Scientist: The starting design is a nanobody against a tyrosine-specific protein phosphatase domain-containing protein from Alphaproteobacteria.

Target: MIHICVENLLYFGDGASCCPTNIKKYAVVHACKEPCHRQAVGYSAKSLNSDHPLYLSFEKDNQLFLNMIDPPVPLFKLESFKIFLEFVGRKIENKQPILIHCNQGQSRAPSLAMLCMAKGLNLLPNDSYAAARTAFEEKFPYTPGKGISQFLEKNWQSIDEGN

Nanobody: DVQLVESGGGLVQAGGSLGLSCAASGTISSNPSVGWYRQAPGKQREMVATSFSSRFILYADSAKGRFTISRDNAKNTVYLQMNSLKPEDTAVYYCNYRFVDGNGELFNYWGQGTQVTVSS

Backbone model:
Amino acid sequence: MIHICVENLLYFGDGASCCPTNIKKYAVVHACKEPCHRQAVGYSAKSLNSDHPLYLSFEKDNQLFLNMIDPPVPLFKLESFKIFLEFVGRKIENKQPILIHCNQGQSRAPSLAMLCMAKGLNLLPNDSYAAARTAFEEKFPYTPGKGISQFLEKNWQSIDEGN
Amino acid sequence: DVQLVESGGGLVQAGGSLGLSCAASGTISSNPSVGWYRQAPGKQREMVATSFSSRFILYADSAKGRFTISRDNAKNTVYLQMNSLKPEDTAVYYCNYRFVDGNGELFNYWGQGTQVTVSS
């Protein structure tokens, strides 16, 4: 349900972990377009216009809402991952524990937790996605979708750029 | 092998400022986690500031707002700027470098320490 990556600091889980108690306890990252990003932005259309200022993400009330799905092809933006890392860094500085969740807790949420551990916390190898993934899988269940795994493999080094 | 040398310690009056530096020699990661710890006589070593990466920085409550950790990657040097110093900041200050290599092995290095004494 909830996995402890770093005690008192970093956690990931599924949609069941997205509850009022946890929202009060954690800085929460919602790595799911449905329902979290849609409900937070407040639109009923099938999709949000890509020109909308909140298209990729929305930050409100100690929460980050990412417009993130788990498609079989690498339909992701580098900016979403950089926004995520920046949010987590601010929360760590304020000693706020972070909970990252998606719908099933198997792909998007653990991918982001792994990214945070490798690039932000220096707790996993950062040489490549494959190296980080191998070390992460020794401790945590991780069944990434083909799209996000291909995206991270190809773009691993580009996420470091600009910081 | 990595060797760390702290410098910049000394005696300062309460309310004053002091800058510490830690120069690393040898082969290190291009982006290590770096930190400053301190140990007062009869007490356990405690974290003061940690820069896990350029993005993720953490301060102890006693240091937040007064101390700033920074780094100069070109010089392989990490700094701790200490402002508004108090007598309870008196301690030996140690720098720490930590990184994980491509095989998942953890490397953890400590400096020899530099004394900071804050008089009232």

How does it sit?

Colleague: Every structure and binding outcome here is computed, not measured. Numbering is sequential along each chain, without an antibody scheme. In CDR2, the binder's Phe56 lies against a largely nonpolar helical patch including target Val88, Ile92 and Leu121. Binder Asn31, Phe52 and Arg98 hydrogen-bond to target Asn122 in the adjoining loop, while framework Asp61 forms a salt bridge with target Lys95.

Scientist: Take G102S with E105I, in CDR3. Gly102 grazes target Pro125, Asp127 and Ala131; Glu105 has no lasting contact.

Colleague: The mutant is about as good a predicted binder as the start, which remains the incumbent. Ser102 grazes the same residues and Ile105 stays off the target, so the interface probably changes little.

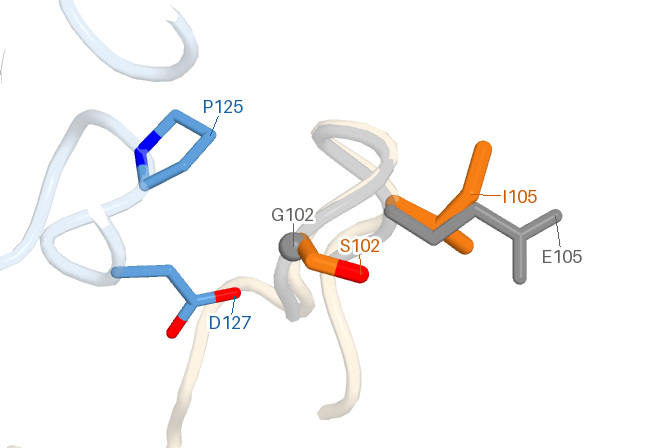
G102S and E105I near target Pro125 and Asp127, with old side chains gray, new ones orange and target residues blue. Each close-up shows one of several predicted models, with close polar atoms joined by dashes; a bond that most other predictions lack is treated as absent in the text.

Scientist: What about G102S with F52P and L58I, in CDR2? Phe52 rests against target Leu121, and Leu58 against target Lys95.

Colleague: This is a better predicted binder and becomes the incumbent. Pro52 keeps the Leu121 contact and backbone bond to Asn122, Ile58 meets target Ile92, and Ser102 settles against Asp127. Binder Arg55 gains a salt bridge to target Asp160, though Phe56 loses target Leu85. Proline may stiffen CDR2, and isoleucine suits a nonpolar neighbour, but neither is isolated.

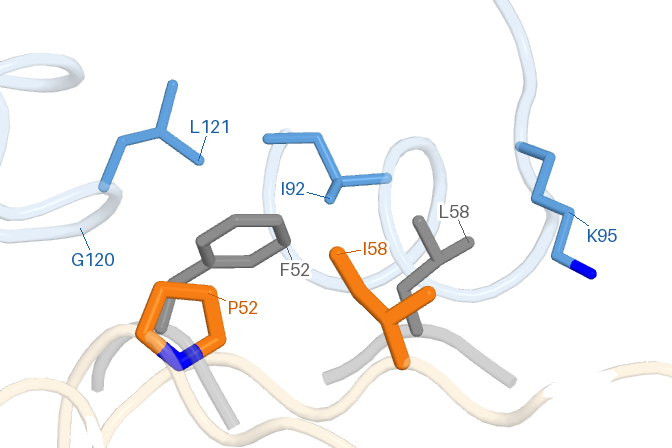
F52P and L58I with target Ile92, Lys95, Gly120 and Leu121.

Scientist: Next, S53P and D101E. Ser53 hydrogen-bonds to the backbone of target Lys119 and Gly120; Asp101 skims target Pro125.

Colleague: They give a far poorer predicted binder, with no reliable placement on the target. Proline has neither a hydroxyl nor a backbone NH to donate, a plausible cause, although Glu101 may contribute.

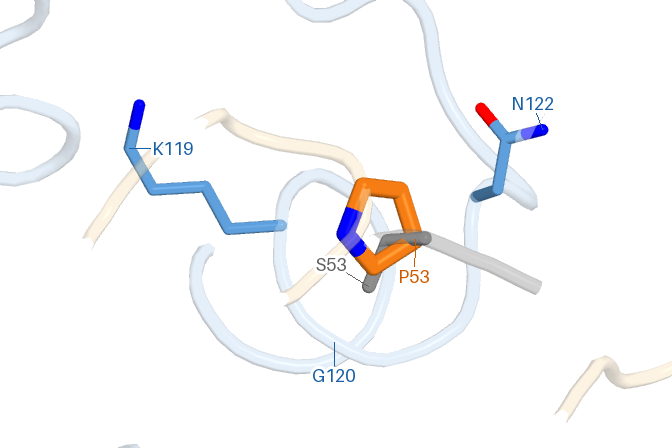
S53P beside target Lys119, Gly120 and Asn122.

Scientist: And S53F at that same serine, with P32M? Pro32, in CDR1, only brushes target Asn122.

Colleague: The mutant is a much poorer predicted binder, and its position is uncertain. Phenylalanine lacks the hydroxyl and may be too bulky against Gly120; losing Pro32 could also loosen CDR1.

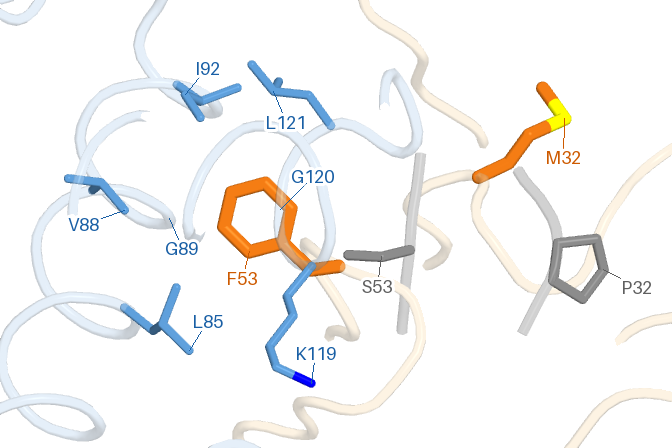
S53F and P32M with target Val88, Ile92, Lys119, Gly120 and Leu121.

Scientist: Suppose P32E comes with S102G and G104D. Ser102 leans on target Asp127, and Gly104 grazes Pro125.

Colleague: The result is a far poorer predicted binder that finds no clear seat. The start accommodated Gly102, so suspicion falls on the new acids, which might disturb the loops or repel Asp127.

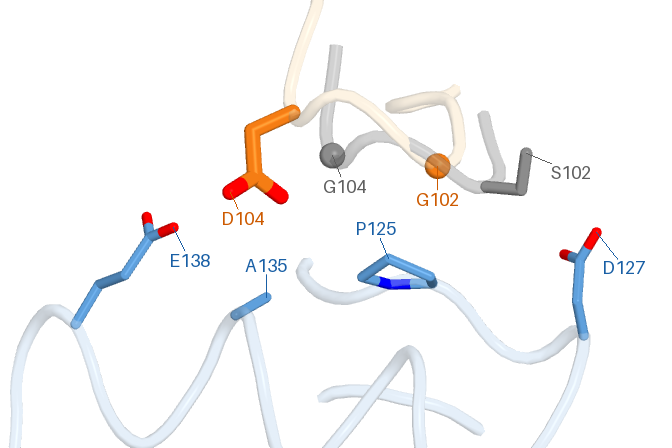
G104D and S102G overlaid on the incumbent's pose, near target Pro125, Asp127, Ala135 and Glu138.

Scientist: How about S33R, V100T and S102D? Ser33 touches target Asn122, Val100 lies along target Leu123, Leu124 and Pro125, and Ser102 meets Asp127.

Colleague: Together they make a much poorer predicted binder, without a trustworthy arrangement. Arginine could crowd Asn122, threonine brings a hydroxyl to nonpolar neighbours, and aspartate would face a like charge. Any could be responsible.

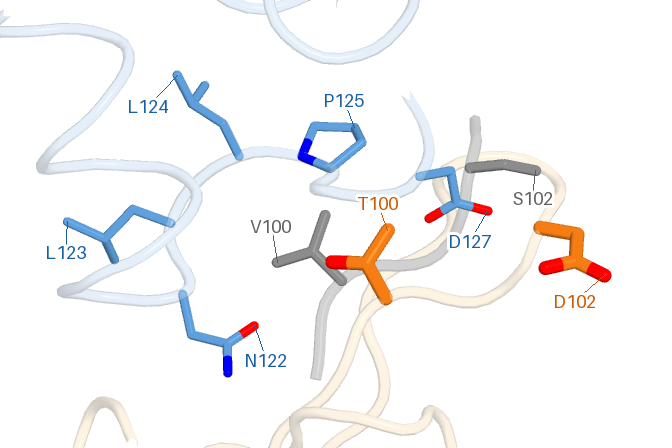
V100T and S102D overlaid on the incumbent's pose, along target Asn122 to Pro125 and Asp127.

Scientist: Consider N31S, P32I and I58L. Asn31 bonds to target Asn122 through backbone, Pro32 brushes it, and Ile58 touches target Ile92.

Colleague: That mutant is a poorer predicted binder. All the replacements keep those contacts, but binder Pro52 loses its bond to Asn122. Perhaps an altered CDR1 nudges CDR2.

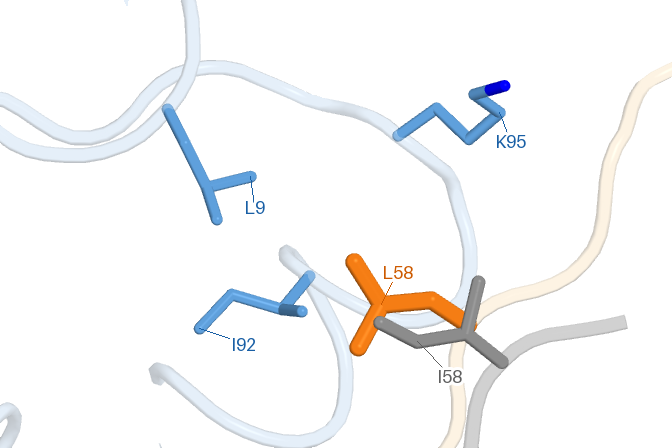
I58L among target Leu9, Ile92 and Lys95.

Scientist: Then R98V, V100T and S102Y? Arg98 hydrogen-bonds to the backbone of target Leu121 and Asn122, while Val100 and Ser102 lie farther along that loop.

Colleague: A far poorer predicted binder results, with no dependable docking. Valine cannot supply arginine's side-chain hydrogen bonds, though polar Thr100 or bulky Tyr102 might also hurt.

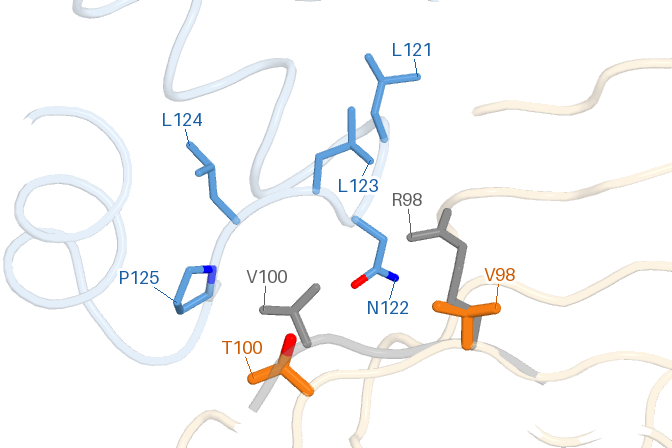
V100T and R98V overlaid on the incumbent's pose, beside target Leu121 to Pro125.

Scientist: What of R55K with G104F? Arg55 contacts target Leu85, bonds to the backbone of target Ile159 and pairs with Asp160. Gly104 skims Pro125.

Colleague: It is a much poorer predicted binder, and cannot be placed with confidence. Lysine keeps the charge but may not bridge both polar partners as arginine's broad guanidinium can. Alternatively, CDR3 may need glycine's flexibility.

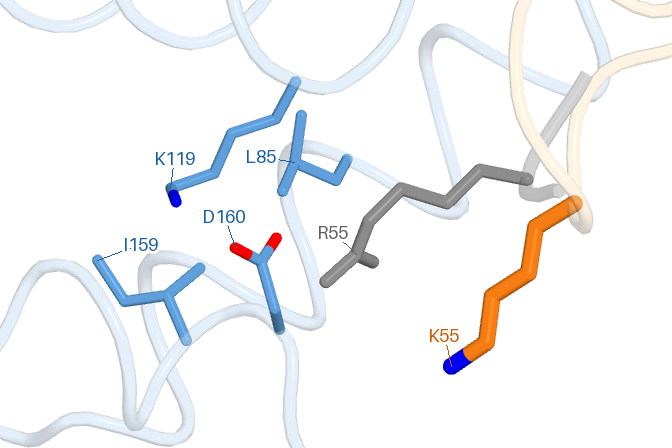
R55K overlaid on the incumbent's pose, with target Leu85, Lys119, Ile159 and Asp160.

Scientist: R55T and R98L replace the arginines reaching target Asp160 and the Leu121–Asn122 backbone. What happens?

Colleague: They yield a far poorer predicted binder with no settled orientation. Threonine is short and uncharged, and leucine's side chain cannot hydrogen-bond, so both attachments are probably lost.

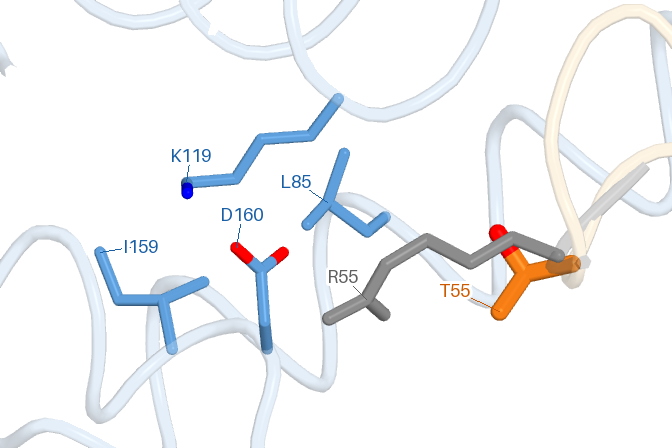
R55T overlaid on the incumbent's pose, facing target Leu85, Ile159 and Asp160.

Scientist: And R55Q and R98K at those positions, plus I57V? Ile57 just brushes target Glu93.

Colleague: This too is a much poorer predicted binder, its placement unresolved. Long polar substitutes may lack arginine's hydrogen-bond geometry, though Val57's share is unknown.

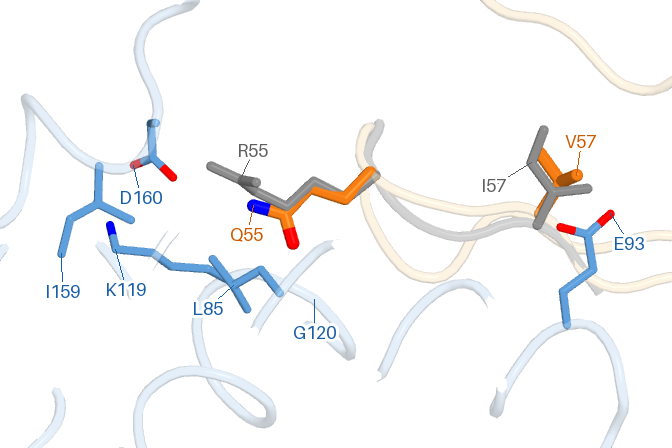
R55Q and I57V overlaid on the incumbent's pose, near target Glu93, Ile159 and Asp160.

Scientist: Now R55E with F56M. Arg55 pairs with target Asp160, and Phe56 covers the helical patch around target Ile92 and Leu121.

Colleague: The pair makes a far poorer predicted binder, with no convincing fit. Glutamate would likely repel Asp160, and flexible methionine may fill the patch less well than a flat ring.

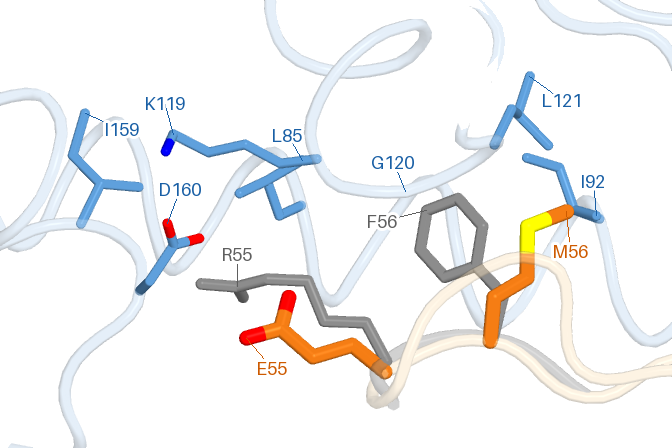
F56M and R55E overlaid on the incumbent's pose, with target Ile92, Leu121 and Asp160.

Scientist: What about P32V, S33Q and I57M? Pro32 brushes target Asn122, Ser33 rests against it, and Ile57 grazes Glu93.

Colleague: Here we get a much poorer predicted binder. Those contacts persist, and binder Asn31 gains a hydrogen bond to target Asp127, but Arg55 loses its salt bridge and Arg98 its bond to Leu121. The mutations may shift the nanobody enough to misalign both arginines.

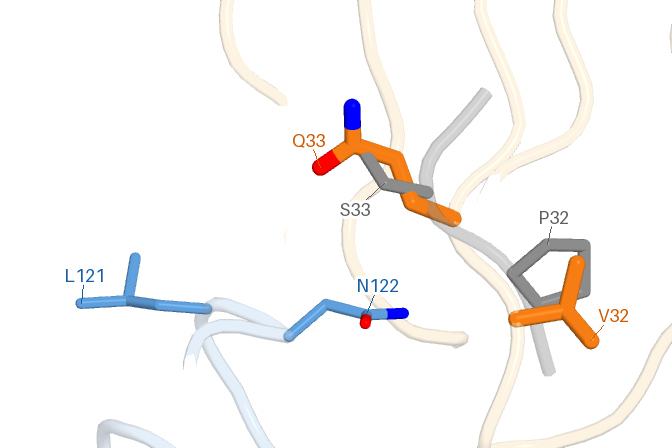
S33Q and P32V beside target Leu121 and Asn122.

Scientist: And S33A with L106T? Ser33 touches target Asn122; Leu106, in CDR3, has no persistent contact.

Colleague: This mutant is a better predicted binder and takes over as incumbent. Ala33 still touches Asn122, and Thr106 stays clear of the target. A small side chain may suit position 33, but the contacts don't explain the gain, and either mutation could account for it.

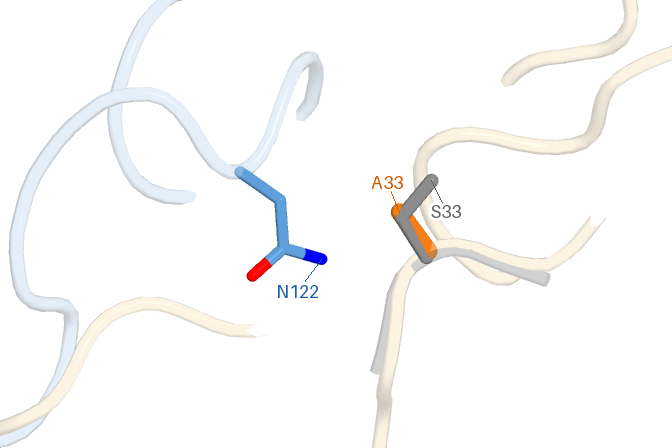
S33A next to target Asn122.

Scientist: How do P32S and P52I fare? Pro32 brushes target Asn122; Pro52 bonds to it and touches Leu121.

Colleague: They produce a far poorer predicted binder, whose seating is unclear. The start accommodated Phe52, so proline is not obligatory there. Isoleucine's branching or a looser CDR1 could be the trouble.

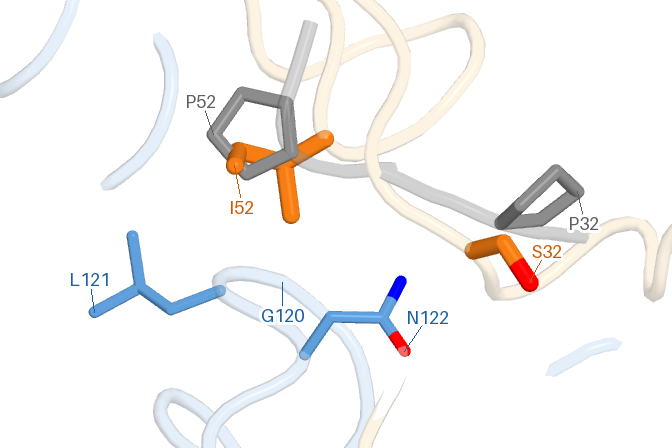
P52I and P32S overlaid on the incumbent's pose, by target Gly120, Leu121 and Asn122.

Scientist: Take R55T, R98W and S102L. The arginines engage target Asp160 and the Leu121–Asn122 backbone, and Ser102 meets Asp127.

Colleague: That is a much poorer predicted binder, again lacking a credible placement. It removes the salt bridge, and tryptophan probably cannot reproduce Arg98's bonds. Leucine may also suit charged Asp127 badly.

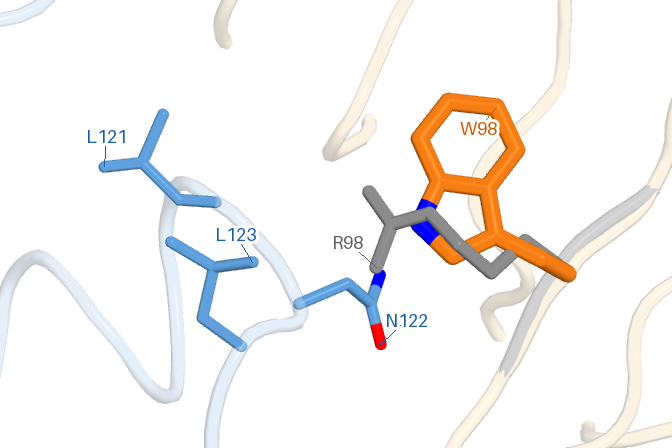
R98W overlaid on the incumbent's pose, against target Leu121, Asn122 and Leu123.

Scientist: Which design comes out best?

Colleague: The one carrying S33A, F52P, L58I, G102S and L106T. It is a far better predicted binder than the start, with a confidently modelled interface.

Final design: DVQLVESGGGLVQAGGSLGLSCAASGTISSNPAVGWYRQAPGKQREMVATSPSSRFIIYADSAKGRFTISRDNAKNTVYLQMNSLKPEDTAVYYCNYRFVDSNGETFNYWGQGTQVTVSS

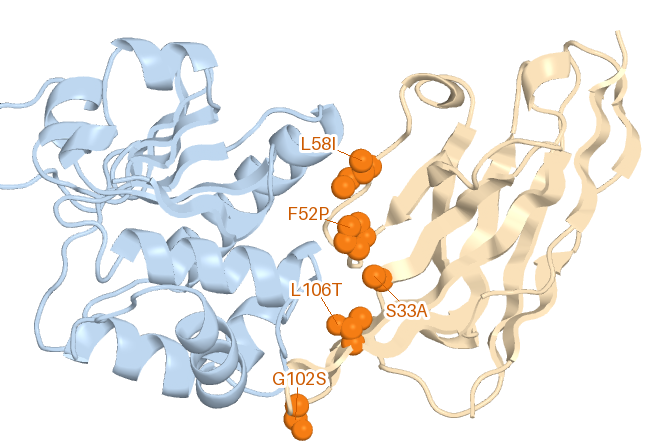
The final complex, with the target pale blue, the binder pale orange and side chains that differ from the start as orange spheres.

Scientist: So what does this target want?

Colleague: The predictions favor nonpolar contacts ringed by well-placed polar ones. On the binder, that means aromatic Phe56 on the helical patch, Pro52 and Ile58 beside it, and Val100 along the target's Leu123–Pro125 loop. Arg55 reaches target Ile159 and Asp160, Arg98 and small, polar Ser53 bond to target backbone, and Asp61 pairs with target Lys95. Small residues suit binder positions 33 and 102.

They disfavor replacing Pro32, Ser53 or either arginine, enlarging position 33, and putting acids near target Asp127 or Asp160. Because the mutations all come in groups, each single-position preference remains an inference.